# Recognition at the surface of a nucleoside 2-deoxyribosyltransferase

## The starting design

The target is a bacterial nucleoside 2-deoxyribosyltransferase, an enzyme that moves a deoxyribose sugar from one nucleobase to another. The binder is a 64-residue, three-helix minibinder. All structures and outcomes here are computed, not measured, so whether any of these designs really binds is unknown.

Target sequence: MMKIYVASSWRNALQPIAVGALRKAGHEVYDFRHPALGNYGFKWSEIDPDWQKWNNKQYKAALNHDIAQAGYDSDFAAMQWADAFVGVMPFGRSASMEMGWAAGNKKLTIFYLIEHMEPELMVKMFDHICCSMDEVIEALKEAEFPKLSTSSHPIIPREF

Starting binder sequence: NNLSKEELVEIGAELLVEFAIKVAKEKGISEEREERLFRMFVAQLPDYSPRALREAIKVLKGLR

Computed backbone of the complex, before any changes:
């Protein structure tokens, strides 16, 4: 069992499918749409219903709002909590920053290419490039049991 | 494997709604609100490639 942060777009229908599959595989998953029971995540509209009309100065000021700070703190605490990040394509700039932070902070990074994307060289920084959910699950198993294939040290069960 | 994109979208939509209800029941949250969120995702299915739709359907069938 690993603690997984799923990075994706709010509009990506494939994200909740991946969350479901990871949980069925026995992993604990942070889903930014449901960071806690009854919580449906951060929304700019909670700060200002006219947020889509903001200029850059208004956006800059809104980043200092207590609601924005709380949303950021929740997501960032989950990022630090995670053992692994699964980026579920397609996604945009925010999820890209999250995956990059994960790679830089030595988290296990899994890049799930469920939809075609134009090649991007910096994807090479991620530990696993997966083209199916089966590959994602296998990459997580390899990380949980790294000593099974090549180590002379046995896996030591807790109860033996 | 020879399903049209329209057939893939129909199958995906049915499985997504089924999954939304399952998720809502497991989490003890509003089925109506969760289904409404997933209906937004259903509307996006025509925008995905047949390959992505087949992968999504395969994964969804495993979650039933």
């Amino acid at each position: 069992m690993m603690k997984i942060y799923v990075a994706s777009s709010w509009r990506n229908a494939l994200q909740p499918i991946a969350v479901g599959a990871l949980r069925k595989a026995g992993h604990e998953v942070y889903d930014f749409r449901h960071p806690a029971l009854g919580n449906y995540g951060f929304k700019w509209s909670e700060i200002d219903p006219d947020w889509q009309k903001w200029n850059n100065k208004q956006y800059k000021a809104a980043l200092n709002h207590d609601i924005a700070q709380a949303g950021y703190d929740s997501d960032f605490a989950a990022m630090q909590w995670a053992d692994a990040f699964v980026g579920v394509m397609p996604f945009g700039r925010s999820a890209s920053m999250e995956m990059g932070w994960a790679a830089g902070n030595k988290k296990l990074t899994i890049f799930y290419l469920i939809e075609h994307m134009e090649p991007e060289l910096m994807v090479k920084m991620f530990d696993h490039i997966c083209c199916s959910m089966d590959e994602v699950i296998e990459a997580l198993k390899e990380a949980e049991f790294p000593k099974l294939s090549t180590s002379s040290h046995p896996i030591i069960p807790r109860e033996f | 494997n020879n399903l049209s994109k329209e057939e893939l979208v129909e199958i995906g939509a049915e499985l997504l709604v089924e999954f939304a209800i399952k998720v809502a029941k497991e989490k003890g949250i509003s089925e109506e609100r969760e289904e409404r969120l997933f209906r937004m995702f259903v509307a996006q299915l025509p925008d995905y490639s047949p390959r992505a739709l087949r992968e999504a359907i395969k994964v969804l069938k495993g979650l039933r």

In the starting model, all three binder helices contribute. On helix 3, binder E55 hydrogen-bonds to target Y112 and to the backbone of M133, K58 forms a salt bridge with target D134, and V59 and L60 pack against target I17. Near the end of the chain, L63 covers target G20, A21 and K24. In the loop before helix 3, binder Y48 hydrogen-bonds to target N12 and the backbone of A13, and its ring lies against A13, L14 and P90. On helix 2, binder F41 spreads over R11, N12, A13, P16 and R33 of the target. On helix 1, F19 meets target G20, while K27 sits near target R23, positive beside positive.

## Helix 3 and the end of the chain

The first step makes the mutations E55Q/L63I. The double mutant is predicted to bind much more weakly, so the starting design remains the working design. Binder Q55 keeps the hydrogen bond to target Y112 but exchanges the backbone of M133 for that of C131 and leaves S132. I63 keeps all of leucine's neighbours. The loss of E55's negative charge may matter, though the modest change in contacts doesn't account for so large a drop.

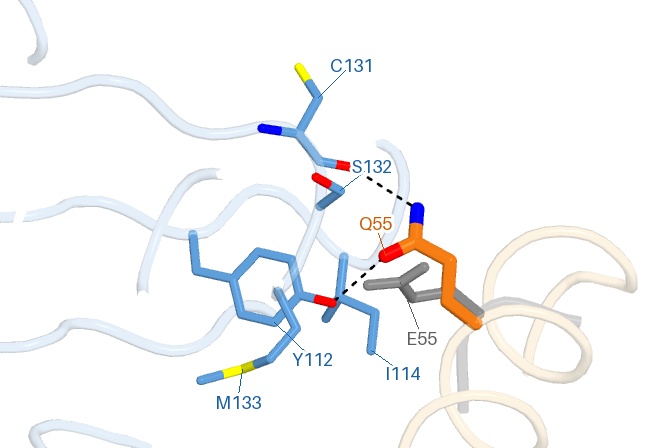
Close-up of E55Q, with the old side chain in gray, the new one in orange and target residues Y112, I114, C131, S132 and M133 in blue. Each close-up shows one of several predicted models, with close polar atoms joined by dashes; a bond that most other predictions lack is treated as absent in the text.

## Helix 2 and the loop that follows

The next step, F41I/Y48Q, yields a poorer predicted binder, and the working design is unchanged. Binder I41 still meets target A13, P16 and R33 but gives up R11 and N12. Q48 touches only L14, losing both hydrogen bonds and the contacts with A13 and P90. A likely contributor is the loss of tyrosine's aromatic ring, which glutamine can't replace.

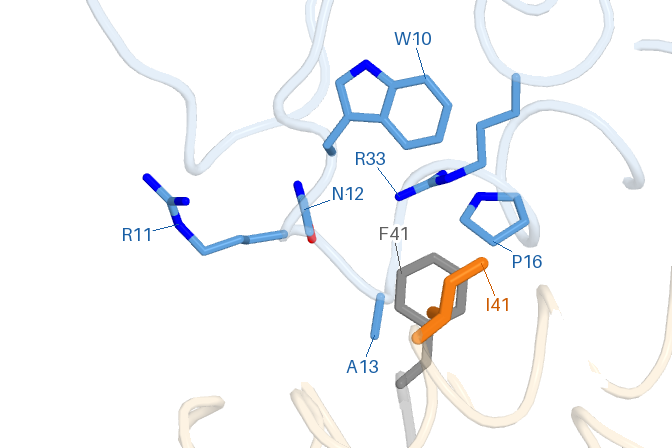
Close-up of F41I beside target residues W10, R11, N12, A13, P16 and R33.

K27I/F41L follows, and here predicted affinity is higher: this double mutant becomes the working design. The binder shifts in the model. Neither new side chain holds a steady contact, and L16, R33 and E34 of the binder lose theirs with target I17, Y40 and H34. In exchange, binder V17 reaches target I17, and I21 reaches P16 and I17. Removing K27's positive charge from beside target R23 plausibly helps, but the two mutations are not separated.

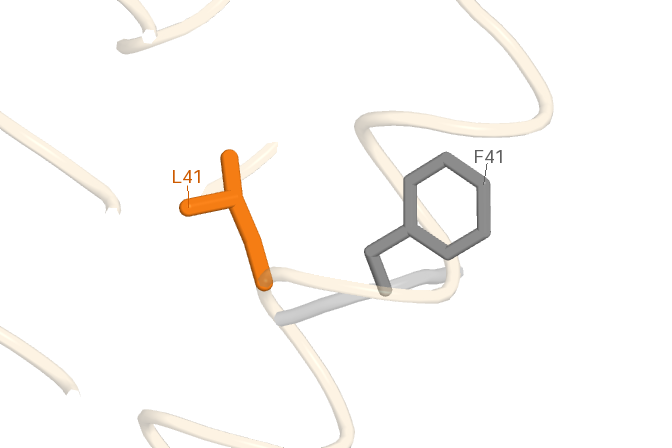
Close-up of F41L, with the old binder laid onto the new pose and no target residue close enough to be drawn.

## Helix 3 and the tyrosine loop

L53N/K58D is predicted to bind much more weakly and is dropped. Before the change, binder L53 only grazes target L14, while K58 holds its salt bridge with D134. Afterwards the model offers no reliable placement of the binder. Aspartate at 58 would set a negative charge against the negative D134, a probable source of trouble.

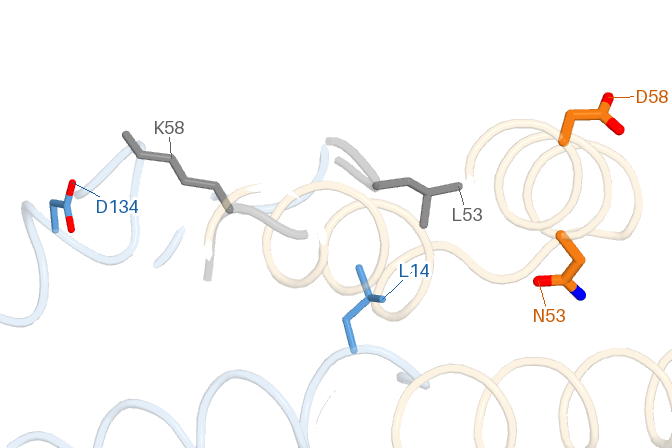
Close-up of K58D and L53N, laid onto the earlier design's pose, with target residues L14 and D134.

With I21L/Y48E, predicted binding is again greatly reduced, and the working design stands. In that design, binder I21 rests against target P16 and I17, and Y48 hydrogen-bonds to the backbones of R11 and A13 while covering A13, L14 and P90. The variant has no dependable pose. Glutamate brings charge but no ring to cover those residues, which probably hurts.

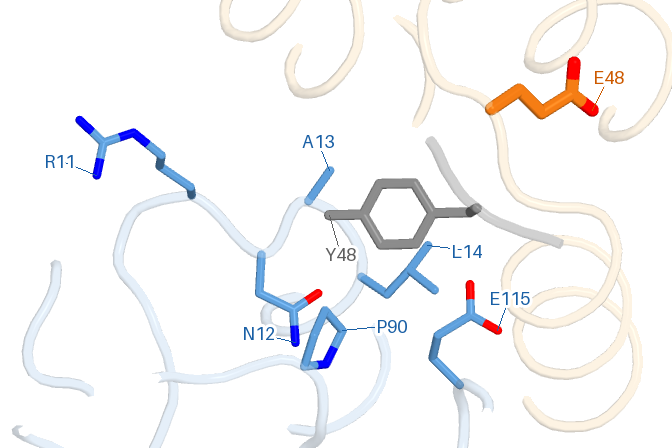
Close-up of Y48E, laid onto the earlier design's pose, with target residues R11, N12, A13, L14, P90 and E115.

Y48M/L63Y is also a poorer predicted binder, by a plain margin, and is not kept. M48 retains only the contact with target L14. Y63 touches G20 and K24 but no longer A21. The binder shifts, regaining contacts from L16, F19 and R33 while losing those of V17 and I21. Methionine is greasy enough for L14, but it lacks the hydroxyl and ring of tyrosine, which may explain part of the loss.

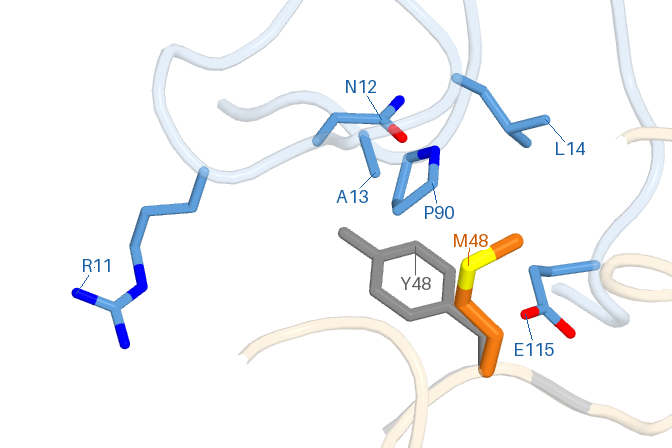
Close-up of Y48M beside target residues R11, N12, A13, L14, P90 and E115.

Now A52Y/L53F: predicted affinity is far lower, and the working design stays. Small A52 had sat against target E115, with L53 at the edge of L14. The modelled complex loses its definition once both are replaced. The likeliest reason is bulk, since tyrosine is much larger than the alanine it replaces.

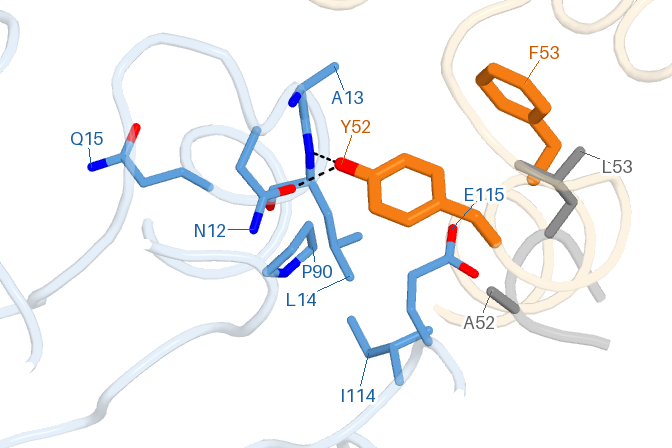
Close-up of A52Y and L53F beside target residues N12, A13, L14, Q15, P90, I114 and E115.

## Around A13, L14 and I17

L45I/L60F is predicted to be a much weaker binder and is set aside. Binder F60 keeps leucine's contact with target I17, while I45 has only a marginal hold on A13 and L14. The binder shifts: F19 and R33 gain contacts with target P16, G20 and Y40, but V17 and I21 lose theirs with P16 and I17. These exchanges don't explain the size of the loss.

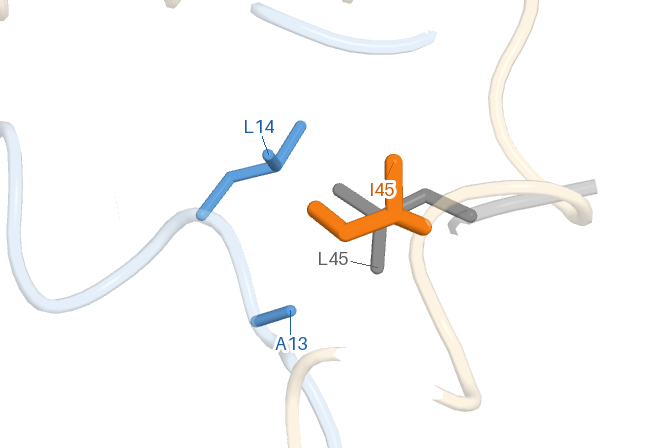
Close-up of L45I beside target residues A13 and L14.

For L53Y/A56E, predicted binding is greatly reduced, and nothing is carried forward. Both original side chains make only light contact, L53 with target L14 and A56 with L14, I17 and I114. The variant's pose can't be trusted. Glutamate at 56 would put a charge among those three hydrophobic residues, a reasonable suspect.

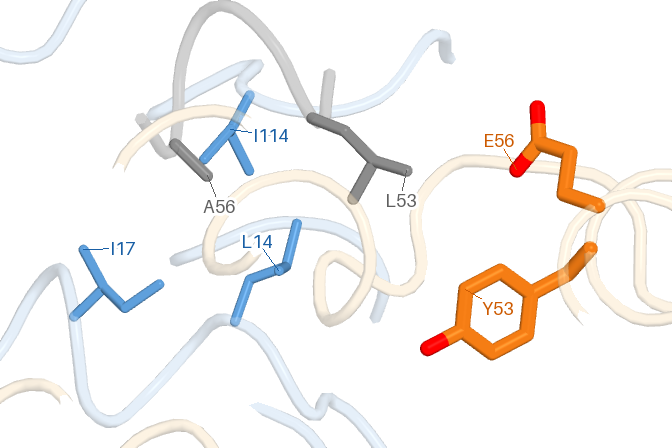
Close-up of A56E and L53Y, laid onto the earlier design's pose, with target residues L14, I17 and I114.

V17M/L41F leaves predicted binding about the same, and the working design is retained. Binder F41 recovers target N12, A13, P16 and R33, while M17 loses the contact with I17. As the binder shifts, L16, I27 and R33 gain contacts with I17, H34 and Y40, but I21 leaves P16 and I17, and Y48 loses its bond to R11. The gains and losses may simply offset one another.

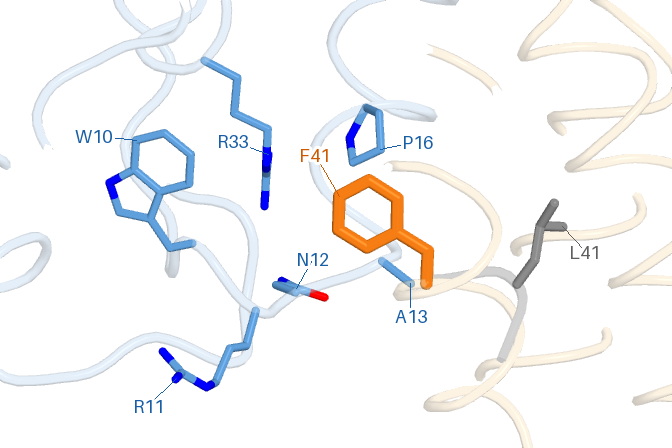
Close-up of L41F, with the old binder laid onto the new pose, beside target residues W10, R11, N12, A13, P16 and R33.

## The face near E115, M133 and D134

A52R/K58R is predicted to bind far more weakly and goes no further. R58 keeps the positive charge that lysine offers target D134, and R52 would bring a positive charge near E115, yet no credible pose emerges. Arginine's size at position 52, where alanine had fitted, is a plausible cause.

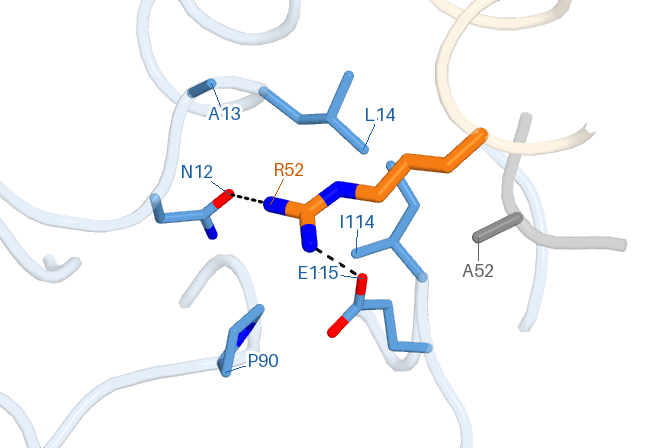
Close-up of A52R beside target residues N12, A13, L14, P90, I114 and E115.

E55M/V59P is likewise a much poorer predicted binder, and the working design holds. Binder E55 had joined target Y112 and the backbone of M133 by hydrogen bonds, and V59 had packed against I17 and M133. Neither set of contacts survives in a reliable model. Proline tends to disrupt a helix, which is probably damaging in the middle of helix 3.

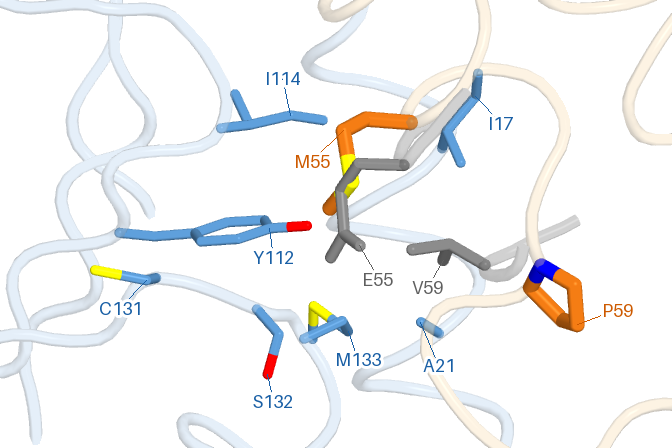
Close-up of E55M and V59P, laid onto the earlier design's pose, with target residues I17, A21, Y112, I114, C131, S132 and M133.

Next comes Y48V/L63E, whose predicted affinity is much lower; it is discarded. Binder Y48 had bonded to the backbones of target R11 and A13, and L63 had covered G20 and A21. The model can't place the variant with any certainty. Valine has neither a hydroxyl nor a ring, so it can't do tyrosine's work, and this is likely part of the problem.

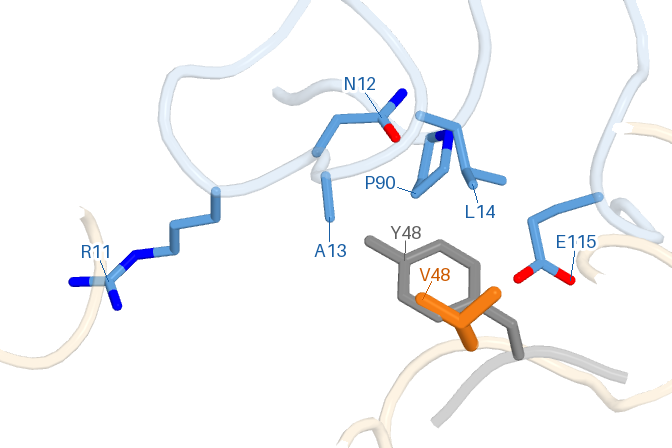
Close-up of Y48V beside target residues R11, N12, A13, L14, P90 and E115.

## Helix 2 beside R11 and K43

L37E/Q44R is predicted to bind more tightly and becomes the new working design. Neither original side chain held a steady contact. Binder E37 now comes just within reach of target K43, its opposite in charge. R44 lies along target R11 despite their matching charges. The binder shifts, so that F19 meets P16 and G20 and I29 meets Y40, while V17 and I21 let go of P16 and I17. The attraction between E37 and K43 may help, but the contact is marginal and the gain can't be assigned to either mutation.

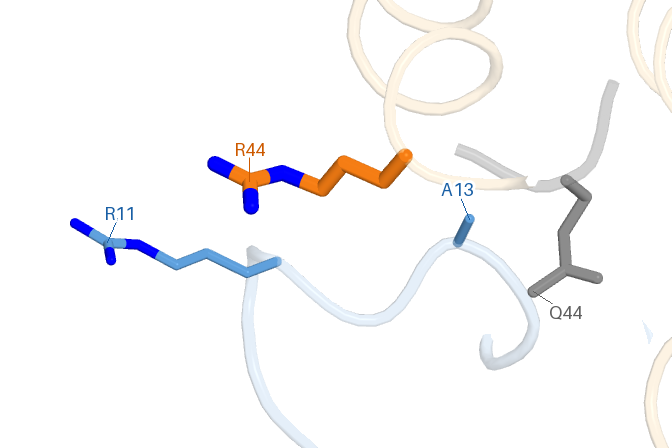
Close-up of Q44R, with the old binder laid onto the new pose, beside target residues R11 and A13.

L45F/V59I is a poorer predicted binder, and the working design stays in place. Binder I59 keeps target I17 and M133, but F45 loses leucine's light touch on A13 and L14. The binder moves: K5 and E6 pick up target Q52, W10 and K43, while F19 and I29 lose P16, G20 and Y40. The larger ring at 45 may drive this shift.

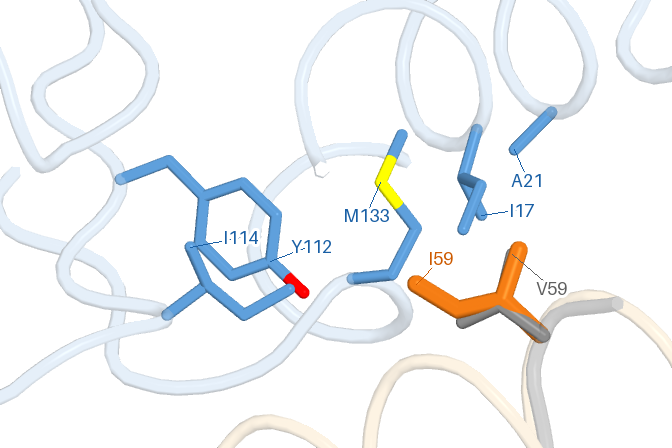
Close-up of V59I beside target residues I17, A21, Y112, I114 and M133.

## Helices 1 and 3 around G20 and K24

F19L/E55Y brings a large drop in predicted binding and is not adopted. Binder F19 had covered target P16 and G20, and E55 had kept its bonds to Y112 and the backbone of M133. The variant yields no pose worth reading in detail. Tyrosine at 55 is bulkier and lacks glutamate's charge, which probably counts against it.

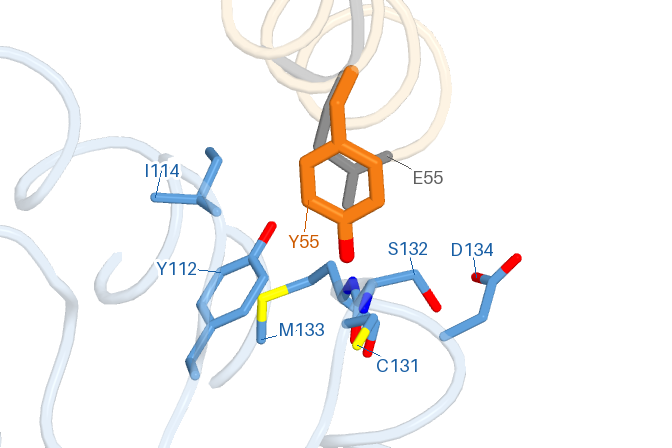
Close-up of E55Y, laid onto the earlier design's pose, with target residues Y112, I114, C131, S132, M133 and D134.

L45F/G62E is predicted to bind much more weakly, so the working design is kept. The shift seen with L45F/V59I recurs, which points to their shared mutation, L45F. Here, too, the hydrogen bond from G62's backbone to target K24 disappears, and E62 lies near D134. Repulsion between these two negative charges may explain why this pair fares worse than the earlier one.

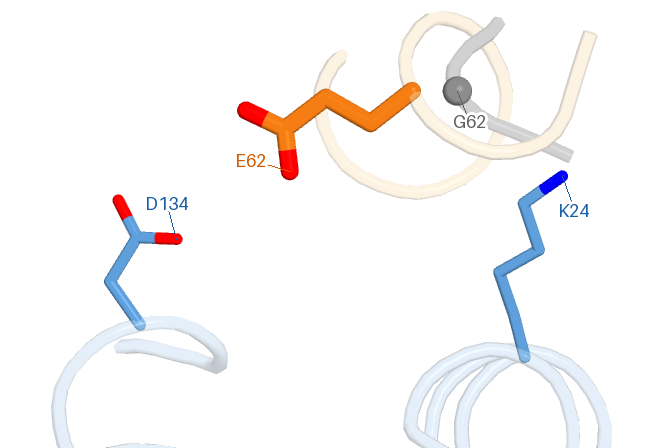
Close-up of G62E beside target residues K24 and D134.

L41E/L63N has lower predicted affinity, by a plain margin, and is not carried forward. N63 gains hydrogen bonds to the backbones of target I17 and A21, and I27 and I29 find new neighbours in H34, L37 and G38. But E41 only skims the residues around A13 and R33, and Y48 loses its packing on A13. Trading two hydrophobic side chains for polar ones may cost more than the new bonds return.

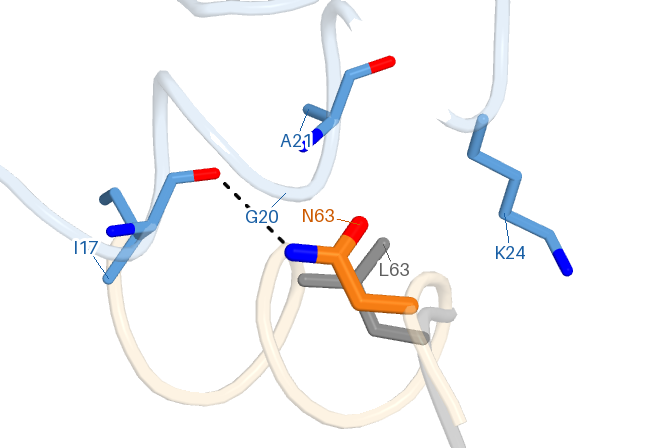
Close-up of L63N beside target residues I17, G20, A21 and K24.

With F19G/I27E, predicted binding is essentially unchanged, and the working design remains. G19 gives up target P16 and G20, and E27 is as peripheral to L37 as isoleucine was. I29 leaves Y40, but L45, A56 and L63 gain contacts with A13, I17 and A21, which may compensate.

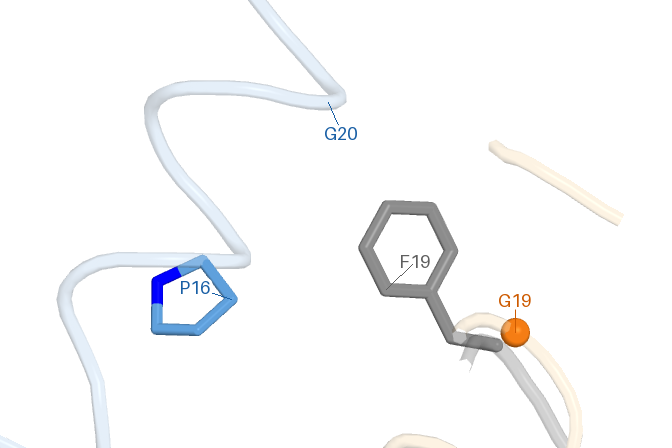
Close-up of F19G beside target residues P16 and G20.

## The assembled interface

The best design overall is therefore the one carrying K27I, F41L, L37E and Q44R. It is predicted to bind far more tightly than the starting design.

Best binder sequence: NNLSKEELVEIGAELLVEFAIKVAKEIGISEEREEREFRMLVARLPDYSPRALREAIKVLKGLR

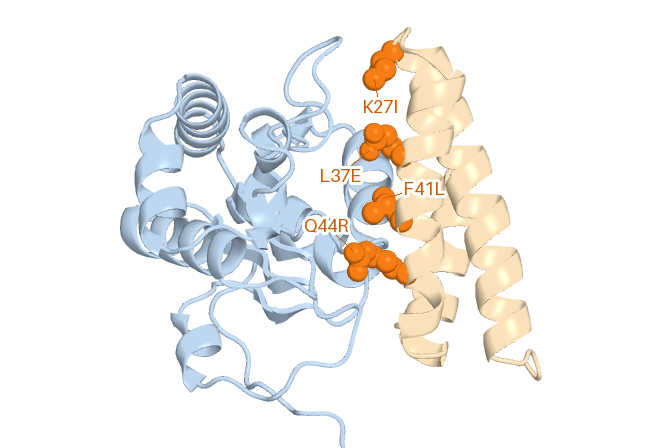
The whole complex, with the target in pale blue, the binder in pale orange and the side chains that differ from the start as orange spheres.

## What this target asks of a binder

The predictions favor leaving helix 3 and the loop before it largely alone. Position 55 favors glutamate, facing target Y112 and M133: glutamine, methionine and tyrosine all came with large losses. Position 48 favors tyrosine, which combines a ring for A13, L14 and P90 with hydrogen bonding; four replacements all accompanied weaker predicted binding. Position 58 favors lysine opposite D134, although arginine was tried only alongside A52R and remains an open question.

Position 52 seems to need a small side chain, and 53, 59, 60 and 63 favor the original hydrophobic ones. Glycine at 62 keeps its bond to K24. Every change at these positions was part of a losing pair, so individual blame is uncertain.

Helix 2 and the end of helix 1 are more forgiving. Position 41 accepts leucine or phenylalanine, and 27 does not need lysine near target R23. Glutamate at 37 and arginine at 44 are favored as a pair. Position 19 may tolerate the loss of its ring. The main things to avoid are a negative charge near D134, bulk at 52 and proline within helix 3.